Recognition of a TNase-like domain by a three-stranded, helix-backed minibinder

The target is a TNase-like domain-containing protein from Rhodopseudomonas palustris; the chain shown may be one domain of it. The binder is a minibinder of 91 residues. Structures and binding effects alike are computed here, not measured, and any of them could be wrong.

Target sequence: MTNTKFIVGDVVEVANTEINRKSITFKARIYHHLTVEKVTALGSVRFRELRGTWGAERFNLVRRASEPANTDEVKIGRYIIALCRNGKLLPATEPREYSSDVQAHRVAEQMAKKHGGTFVVLKGIGEYVMPEEVKPTYRAL

Starting binder sequence: SQKVRIRIFIYESGDKVYVFVFVELSNGDYVDIFPIPSSEPINKEHLDEVLEFIQKLFEELLEAKDYEEQKKIIEKFKKEFEKFIEKLKNQ

Predicted structure:
């Protein structure tokens, strides 16, 4: 019995492999998240965010379709990477955000190898927002 | 004024923590992002004090009359935050 690696609705990431690093399509997308829209009979995948049909070996699972999309993760569990130099955190104008700890640490390690220096992962712990207001609803009696 | 959101990120190392604040001002079409890192770590026991300091920023931004006043508040906060962090690191 052969099972496909992914199913429709899975969220995957682009693996940091030689094939992807040499790919015109994926070299700029290492660790990017993609949502599986279709799976072929042989297990190849198509995505909402990207054209084409791709071999599943290019990707690793981030979240199964059977798991609900976690809106709280989007708001709170986000991660950023910053350069730490001489014990000081250096500013970034608009650091890229990552949706998982594992993803962020992998990218930070890649940055350190590529550019040198120490890159640290910061975890989103909370936010200040106005509560979402529920608009008044008219009720006829 | 623009809709205000402040997001707070930390990096923990031992008993110290670095704080990175993002102020987001949006008008429904665009989001302007103002990053405010702490350059110095603090003892993580003081994190609640830092959060209270940031809450005051949020309240000031909500009361601002327009986007230009919001930007001035943010620039003032950057300077005040650095001084506040320096105060805490010596405790």
């Amino acid at each position: 019995m052969t099972n496909t690696k992914f199913i429709v609705g899975d969220v995957v990431e682009v693996a940091n492999t030689e094939i992807n690093r040499k790919s015109i399509t994926f070299k700029a997308r290492i660790y990017h998240h993609l949502t599986v829209e279709k799976v072929t009979a042989l297990g190849s995948v198509r995505f909402r965010e990207l054209r084409g049909t791709w071999g599943a070996e290019r990707f690793n699972l981030v979240r199964r379709a059977s798991e609900p999309a976690n809106t709280d993760e989007v708001k709170i569990g986000r991660y950023i990477i910053a350069l730490c130099r001489n014990g000081k955190l250096l500013p970034a104008t608009e650091p890229r955000e990552y949706s998982s700890d594992v993803q962020a640490h992998r990218v930070a390690e890649q940055m350190a190898k590529k550019h040198g220096g120490t890159f640290v992962v910061l975890k989103g712990i909370g936010e200040y927002v106005m509560p979402e207001e529920v608009k008044p609803t008219y009720r006829a009696l | 004024s623009q809709k205000v959101r402040i997001r707070i990120f930390i990096y923990e190392s031992g008993d110290k923590v670095y704080v990175f604040v993002f102020v987001e001002l949006s008008n429904g079409d665009y989001v302007d992002i103002f990053p405010i890192p702490s350059s110095e770590p603090i003892n993580k026991e003081h994190l609640d004090e830092v959060l209270e300091f940031i809450q005051k920023l949020f309240e000031e931004l909500l009361e601002a009359k327009d986007y230009e006043e919001q930007k001035k508040i943010i620039e003032k906060f950057k300077k005040e935050f650095e001084k506040f962090i320096e105060k805490l690191k010596n405790q």

The site on the target is built mainly from a strand running from Val120 to Met130, flanked by Ile80, Lys88 and Leu89 and by loops that hold Arg78, Gly87, the stretch Pro91 to Pro95, and Glu97. It is largely hydrophobic, with acidic residues at Glu97 and Glu127. The binder lays its first strand along the target strand: the backbones of Ile6, Ile8 and Ile10 hydrogen-bond with Tyr128, Ile125, Gly126 and Lys123. Binder residues Arg5 and Arg7 form salt bridges with Glu127 and Glu97. The second and third strands reach the loops, and a helix covers Tyr128 and Met130. Each variant below is compared with the reference, the best design so far, which at the outset is the starting binder.

The first variant is Phe9Leu, on strand 1. Set against the reference, it is predicted to be worse. Phe9 packs on the target's Arg78, Tyr79, Ile80, Leu122, Lys123 and Gly124; Leu9 keeps the last four but loses Arg78 and Tyr79. A new backbone hydrogen bond between Val4 and Met130 does not make up for this. The likely reason is that leucine, smaller and not aromatic, covers less of the surface. The starting binder remains the reference.

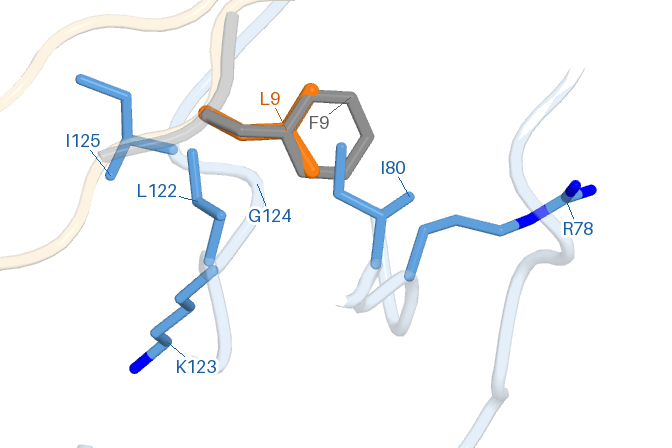
Binder substitution Phe9Leu near target residues Arg78, Ile80, Leu122, Lys123, Gly124 and Ile125, with the old side chain in gray, the new one in orange and the target's residues in blue. Each close-up shows one of several predicted models, with close polar atoms joined by dashes; the discussion ignores those that don't recur across predictions.

The next variant joins Phe22Tyr, on strand 2, with Leu51Ala, on the helix. The pair is expected to render the binder less potent at binding the target. Tyr22 keeps Phe22's packing on Ile80 and Pro95, and its side chain adds a hydrogen bond to the backbone of Ala92. Ala51 keeps the backbone hydrogen bond to Tyr128. Elsewhere, Phe20 exchanges Ile80 for Pro91, Pro35 loses Ala92, Glu40 loses its salt bridge with Lys88, and Arg5 comes close to the like charge of Arg78. Alanine's smaller hydrophobic side chain may contribute, but the two substitutions cannot be separated, and neither is kept.

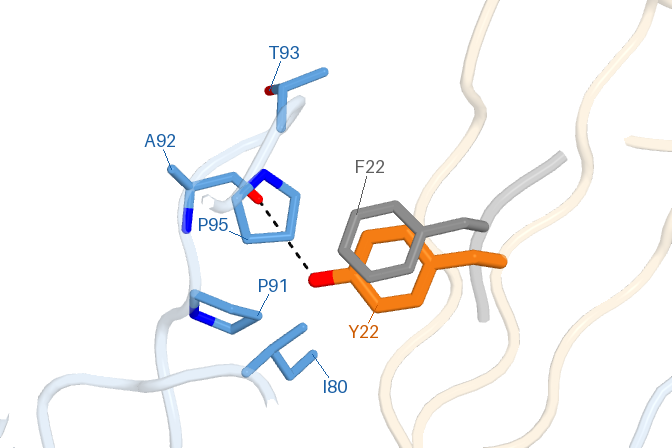
Binder substitution Phe22Tyr near target residues Ile80, Pro91, Ala92, Thr93 and Pro95.

Phe20Val is a single substitution in the middle of strand 2. It is predicted to improve affinity for the target, and the variant becomes the new reference. Phe20 packs on Ile80 and Leu122; Val20 gives up Ile80, keeps Leu122 and adds Leu89 and Pro91. Lys3 now packs on Met130 and Ile33 on Thr93, while Pro35 loses Ala92 and Glu40 loses its salt bridge with Lys88. Perhaps a compact hydrophobic side chain simply suits this patch better than a bulky ring does.

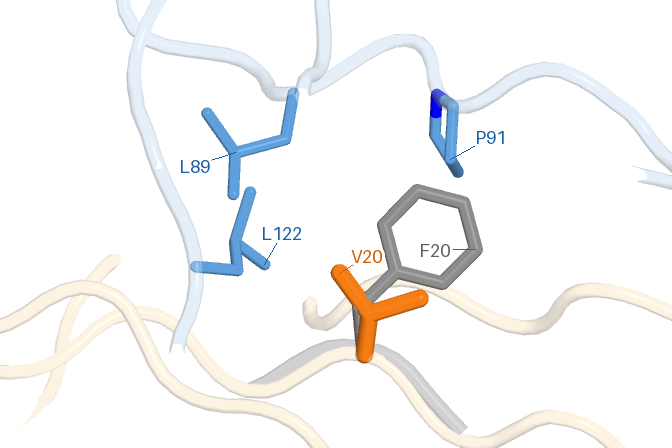
Binder substitution Phe20Val near target residues Leu89, Pro91 and Leu122.

Phe22Tyr returns in the following variant, this time with Glu40Ile in a loop. Relative to the reference, predicted affinity stays level. Tyr22 again packs on Ile80 and Pro95 and hydrogen-bonds to the backbone of Ala92. Residue 40 has no lasting contact with the target either before or after, and Tyr11 loses its packing on Leu122. The added hydrogen bond may be offset by that loss, though the pairing leaves the share of each substitution open. The reference is unchanged.

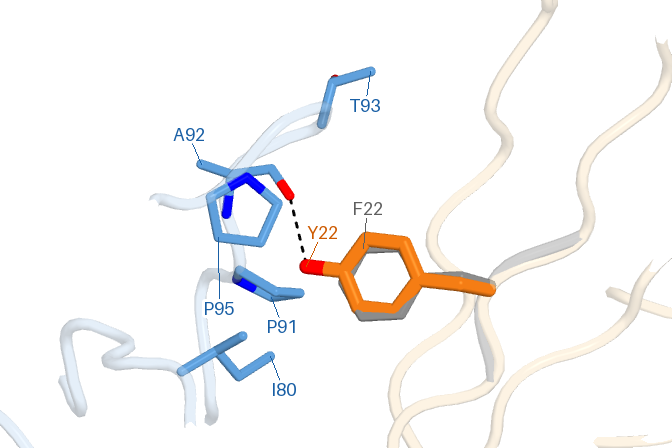
Binder substitution Phe22Tyr near target residues Ile80, Pro91, Ala92, Thr93 and Pro95.

Ile33Val, on strand 3, is combined with Ser38Asn in the adjoining loop. Should the binder carry both, its affinity for the target is expected to fall. Yet Val33 packs on Thr93 and Glu94 just as Ile33 does, and residue 38 makes no steady contact in either form. The changes lie elsewhere: Pro37 loses Pro91, and Arg7 comes near the like charge of Arg78. The contacts of the substituted residues do not explain the result, and the reference stands.

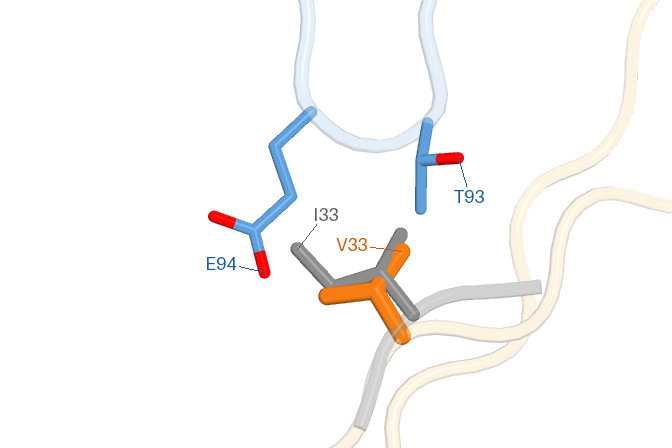
Binder substitution Ile33Val near target residues Thr93 and Glu94.

Two neighbors on strand 1 change together in Ile6Tyr + Arg7Phe. Against the reference, this variant is predicted to be far worse. Tyr6 retains the backbone hydrogen bond with Tyr128 but loses Ile6's packing there. Arg7's salt bridge with Glu97 disappears, and Phe7 packs on Arg78 and Glu127 instead. The whole pose shifts: Lys3 loses Met130, while Val20 and Phe22 change their neighbors. Removing a positive charge that faces an acidic residue is a plausible cause, although the substitution at position 6 may share in it. Neither is carried forward.

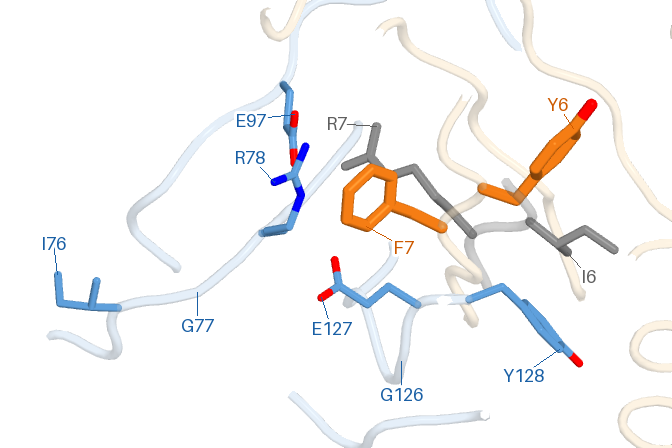
Binder substitutions Arg7Phe and Ile6Tyr near target residues Ile76, Gly77, Arg78, Glu97, Gly126, Glu127 and Tyr128.

Ile33Asn + Leu51Phe pairs a strand 3 position with one on the helix. Modelling finds the binder neither more nor less potent at binding the target. Asn33 still packs on Thr93 and Glu94 and gains a hydrogen bond to Glu94. Leu51 packs on Ala28 and makes a backbone hydrogen bond to Tyr128; Phe51 gives up both and packs on His32 and Ile125. Gln55 gains a hydrogen bond to the backbone of Arg29, while Lys3 loses Met130. Gains and losses seem to balance, and the reference is retained.

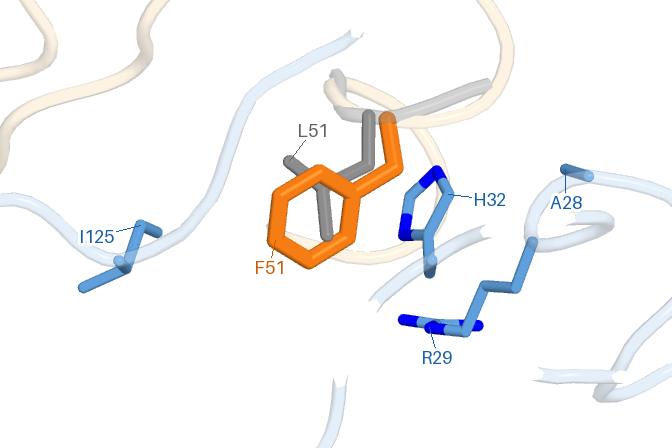
Binder substitution Leu51Phe near target residues Ala28, Arg29, His32 and Ile125.

Next come Ile33Gly, on strand 3, and Ile54Pro, on the helix. Together they are predicted to leave affinity for the target as it is. Gly33, with no side chain to offer, only grazes Thr93, while Pro54 still packs on Tyr128. Phe22 gains Thr93 and Pro35 gains Pro91, but Lys3, Ile8 and Tyr11 each lose a contact, and Glu24 lies near the like charge of Glu97. The level result is surprising, since proline often disturbs a helix; the new contacts near the loop may compensate. The reference does not change.

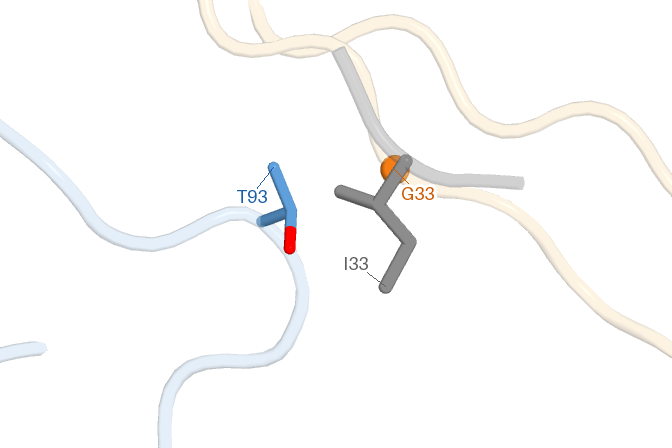
Binder substitution Ile33Gly near target residue Thr93.

Arg7Met tests strand 1 with a single substitution. For this variant, predicted affinity falls relative to the reference. Arg7 forms a salt bridge with Glu97; Met7 packs on Arg78 instead. Arg5 now lies close to the like charge of Arg78, Phe9 gains Tyr79, and Ile33 loses Thr93. Methionine has length but no charge, so it probably cannot replace what arginine offers to Glu97. Arg7 stays.

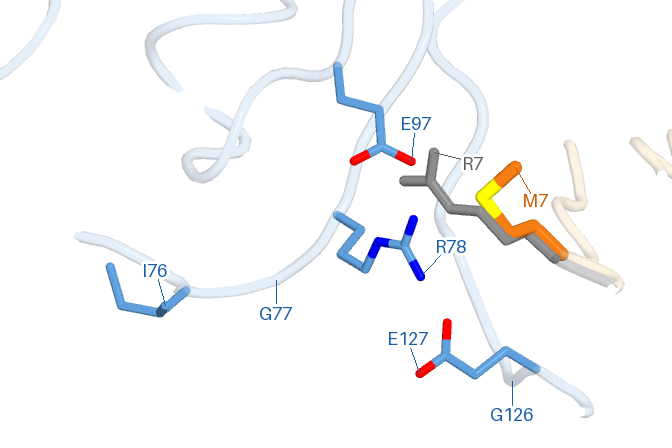
Binder substitution Arg7Met near target residues Ile76, Gly77, Arg78, Glu97, Gly126 and Glu127.

Lys3Ala + Phe9Leu changes both ends of the same strand. A binder carrying the two is expected to lose affinity for the target. Ala3 packs on Pro131 where Lys3 packs on Met130. Leu9 touches the same residues as Phe9 does in this reference: Ile80, Leu122, Lys123 and Gly124. Phe22 gains Pro91 and Phe58 gains Met130, but Arg5 loses Val129, Tyr11 loses Leu122, and Tyr18 loses its hydrogen bond to the backbone of Gly87. Both new side chains are smaller, which may weaken the packing; how much each contributes is unknown. The reference is kept.

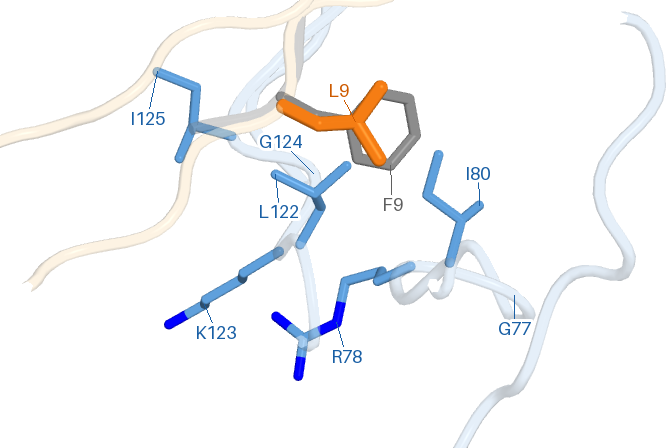
Binder substitution Phe9Leu near target residues Gly77, Arg78, Ile80, Leu122, Lys123, Gly124 and Ile125.

Phe22Tyr, on strand 2, now comes with Leu62Met, on the helix. Compared with the reference, this variant is predicted to be better, and it becomes the new reference. Tyr22 keeps the packing on Ile80 and Pro95 and hydrogen-bonds to the backbone of Ala92. Met62 packs on Met130 as Leu62 does, and Phe58 joins it there while Lys3 loses its packing. A polar group added to an aromatic ring, and a flexible hydrophobic side chain beside Met130, are both reasonable contributors, but the pair does not show which matters.

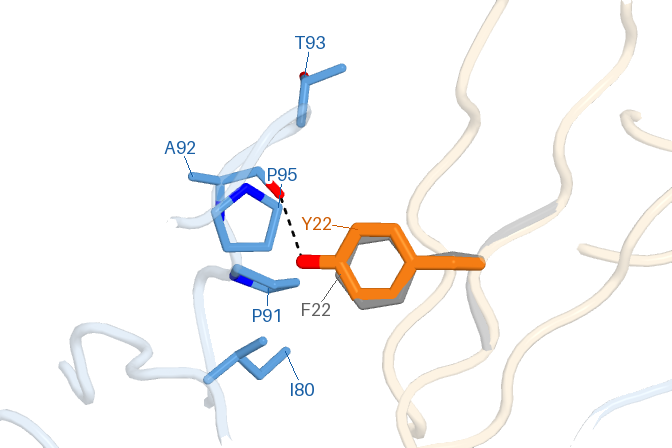
Binder substitution Phe22Tyr near target residues Ile80, Pro91, Ala92, Thr93 and Pro95.

Position 22 then changes alone, in Tyr22Val. The model renders this binder far less potent at binding the target. Val22 scarcely reaches Ile80 and loses both the packing on Pro95 and the hydrogen bond to the backbone of Ala92. Lys3 gains Met130, and Phe9 gains Arg78 and Tyr79, but Val4 loses Met130 and Ile33 loses Thr93. Valine is probably too small, and lacks the polar group, to do the work of tyrosine here. The reference keeps Tyr22.

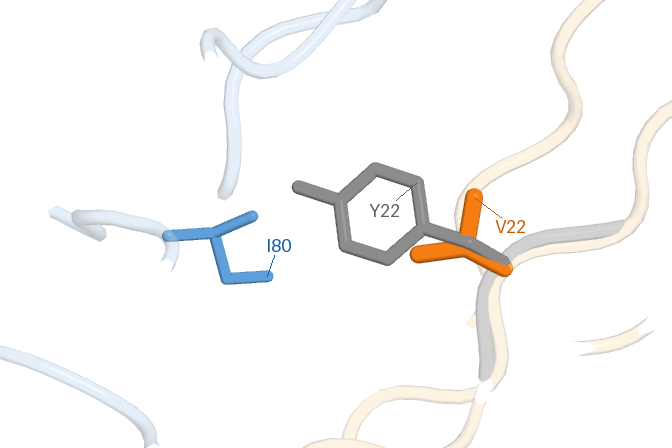
Binder substitution Tyr22Val near target residue Ile80.

Ile8Ser lies at the center of strand 1. It is predicted to weaken affinity for the target. The backbone hydrogen bonds with Ile125 and Gly126 persist, as does packing on Ile125, but contact with Tyr128 is lost. A small polar side chain is likely a poor exchange for isoleucine on so hydrophobic a surface. Ile8 remains in the reference.

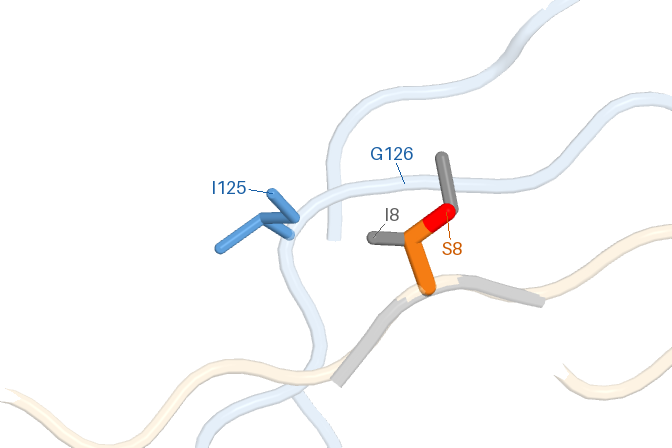
Binder substitution Ile8Ser near target residues Ile125 and Gly126.

Tyr18Leu, on strand 2, is another single substitution. Its predicted affinity stays level with that of the reference. Tyr18 packs on Gly87 and Leu89 and hydrogen-bonds to the backbone of Gly87; Leu18 keeps only Leu89, while Val20 gains a contact with the same residue. Hydrophobic cover over Leu89 may be enough at this position. The reference retains Tyr18.

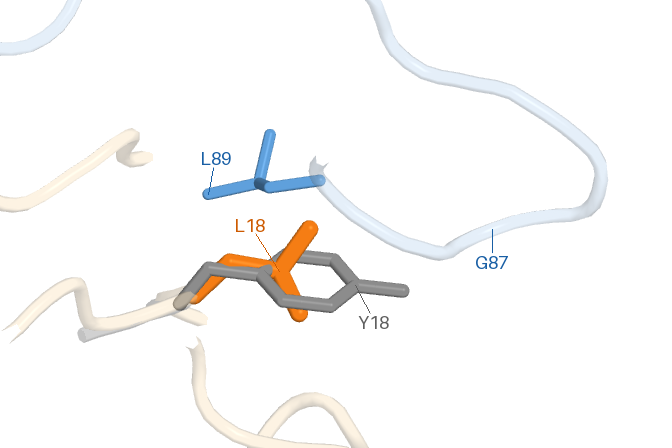
Binder substitution Tyr18Leu near target residues Gly87 and Leu89.

Arg7Met is then tried again, now in the reference that carries Val20, Tyr22 and Met62. Should the binder carry it, affinity for the target is expected to fall. The salt bridge with Glu97 is lost, and Met7 makes only slight contact with Arg78, Pro95, Glu97, Gly126 and Glu127. Phe9 gains Arg78, while Val4 and Phe58 lose Met130. The loss of charge opposite Glu97 again offers the simplest explanation. The reference holds.

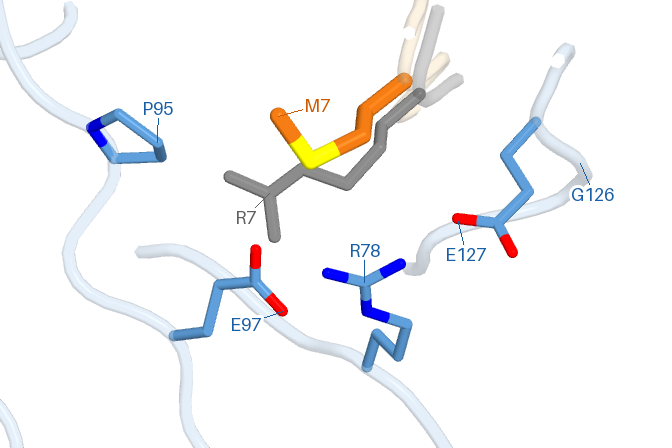
Binder substitution Arg7Met near target residues Arg78, Pro95, Glu97, Gly126 and Glu127.

Arg5Ile + Arg7Tyr replaces both arginines of strand 1. Against the reference, the variant is predicted to be far worse. Ile5 still packs on Val129 but has no salt bridge with Glu127; Tyr7 packs on Arg78 and Glu127 but has none with Glu97. Phe9 gains Arg78 and Tyr79, and Ser39 gains Lys88, while Ile33 loses Thr93 and Glu94 and Pro37 loses Pro91. Two positive charges facing acidic residues are gone, a likely cause that cannot be divided between them. Both arginines are kept.

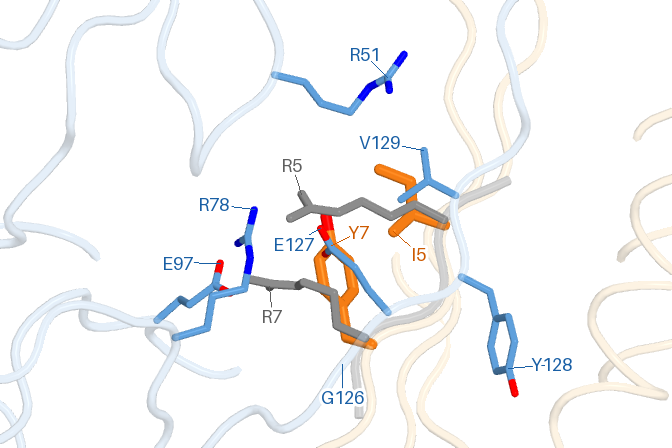
Binder substitutions Arg7Tyr and Arg5Ile near target residues Arg51, Arg78, Glu97, Gly126, Glu127, Tyr128 and Val129.

Phe9Asp places an acid on strand 1. It is predicted to make the binder less potent at binding the target. Asp9 still touches Ile80, Leu122, Lys123 and Gly124, and its side chain gains a hydrogen bond to the backbone of Gly124. Arg7 gains packing on Arg78, and Ile54 loses Tyr128. A small charged group probably pays a cost beside Ile80 and Leu122 that one hydrogen bond does not cover. Phe9 stays in place.

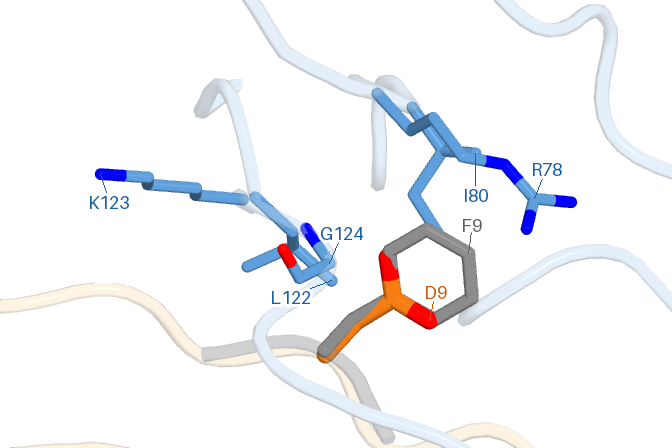
Binder substitution Phe9Asp near target residues Arg78, Ile80, Leu122, Lys123 and Gly124.

Lys3Tyr changes the start of strand 1. The prediction is that it weakens affinity for the target. Lys3 makes only marginal contact with Met130; Tyr3 turns to other residues, packing on Glu49 and Leu50 and hydrogen-bonding to the backbone of Glu49. Phe9 gains Arg78, but Val4 and Phe58 both lose Met130. The new contacts apparently do not repay the hydrophobic cover lost there. The reference is unchanged.

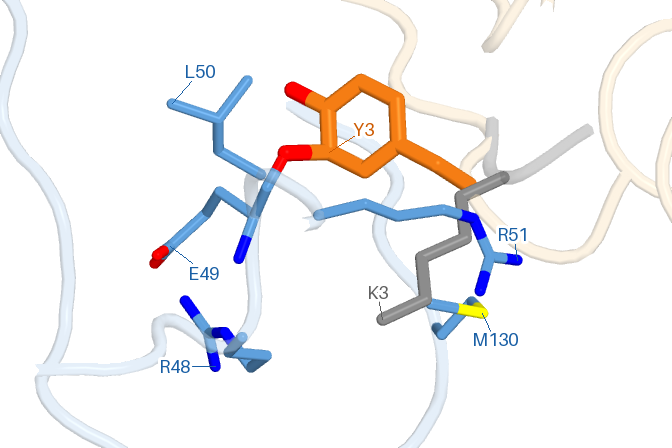
Binder substitution Lys3Tyr near target residues Arg48, Glu49, Leu50, Arg51 and Met130.

Tyr11His lies farther along the same strand. For this variant, predicted affinity holds level with the reference. Tyr11 packs on Val120 and Leu122; His11 keeps both, adds Tyr31, and hydrogen-bonds to Glu13 and to the backbone of Val121. Lys3 gains Met130 as Val4 loses it. The polar contacts may offset the exchange of a larger aromatic ring for a smaller one. Tyr11 is retained.

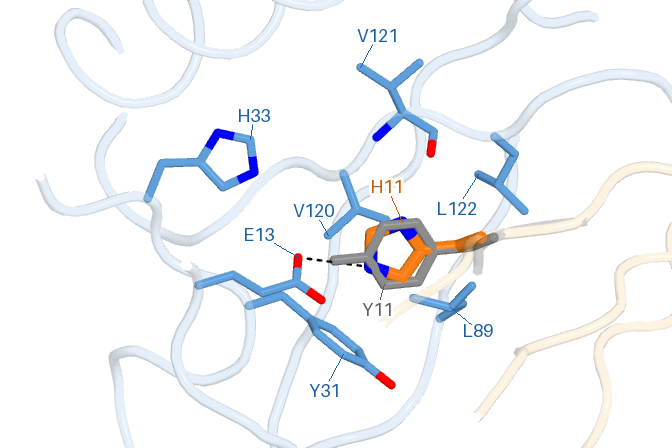
Binder substitution Tyr11His near target residues Glu13, Tyr31, His33, Leu89, Val120, Val121 and Leu122.

The best design overall is therefore the starting binder with Phe20Val, Phe22Tyr and Leu62Met. It is predicted to bind far better than the starting binder, and its modelled interface is confident.

Final binder sequence: SQKVRIRIFIYESGDKVYVVVYVELSNGDYVDIFPIPSSEPINKEHLDEVLEFIQKLFEELMEAKDYEEQKKIIEKFKKEFEKFIEKLKNQ

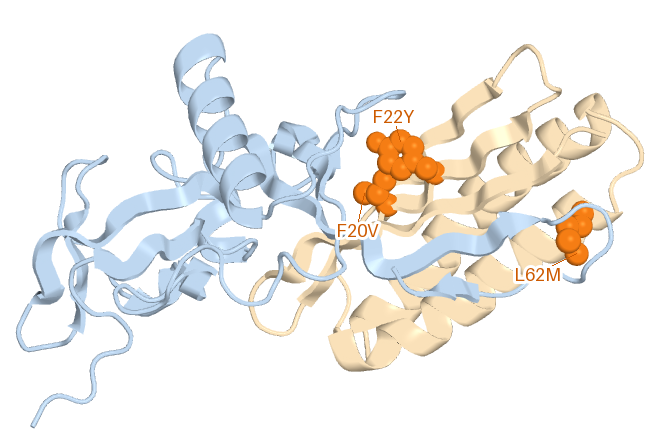
The whole final complex, with the target in pale blue, the binder in pale orange and the side chains that differ from the start as orange spheres.

What this target wants, as far as the predictions go, is a binder strand paired with the stretch from Lys123 to Tyr128, carrying side chains matched to each neighbor. Position 7 favors a positive charge opposite Glu97: methionine is unfavorable there twice on its own, and phenylalanine and tyrosine fare badly in pairs. Arg5, opposite Glu127, looks worth keeping, though it is tested only together with position 7. Position 9 favors a large aromatic side chain over leucine or aspartate, and position 8 a hydrophobic one over serine.

On strand 2, position 20 favors compact valine over phenylalanine. Position 22 favors tyrosine strongly over valine; whether tyrosine surpasses phenylalanine is unsettled, because that exchange always comes with another. On the helix, Met62 and Phe58 cover Met130, but the benefit of methionine over leucine is likewise not isolated. Positions 11 and 18 tolerate the single changes tried, to histidine and leucine. Position 33 gives mixed results, always in pairs, and supports no firm rule.

The predictions advise against removing the charge opposite Glu97, placing polar or acidic side chains against the hydrophobic strand, shrinking the side chain that reaches Ile80 and Pro95, and drawing position 3 toward Glu49 with tyrosine.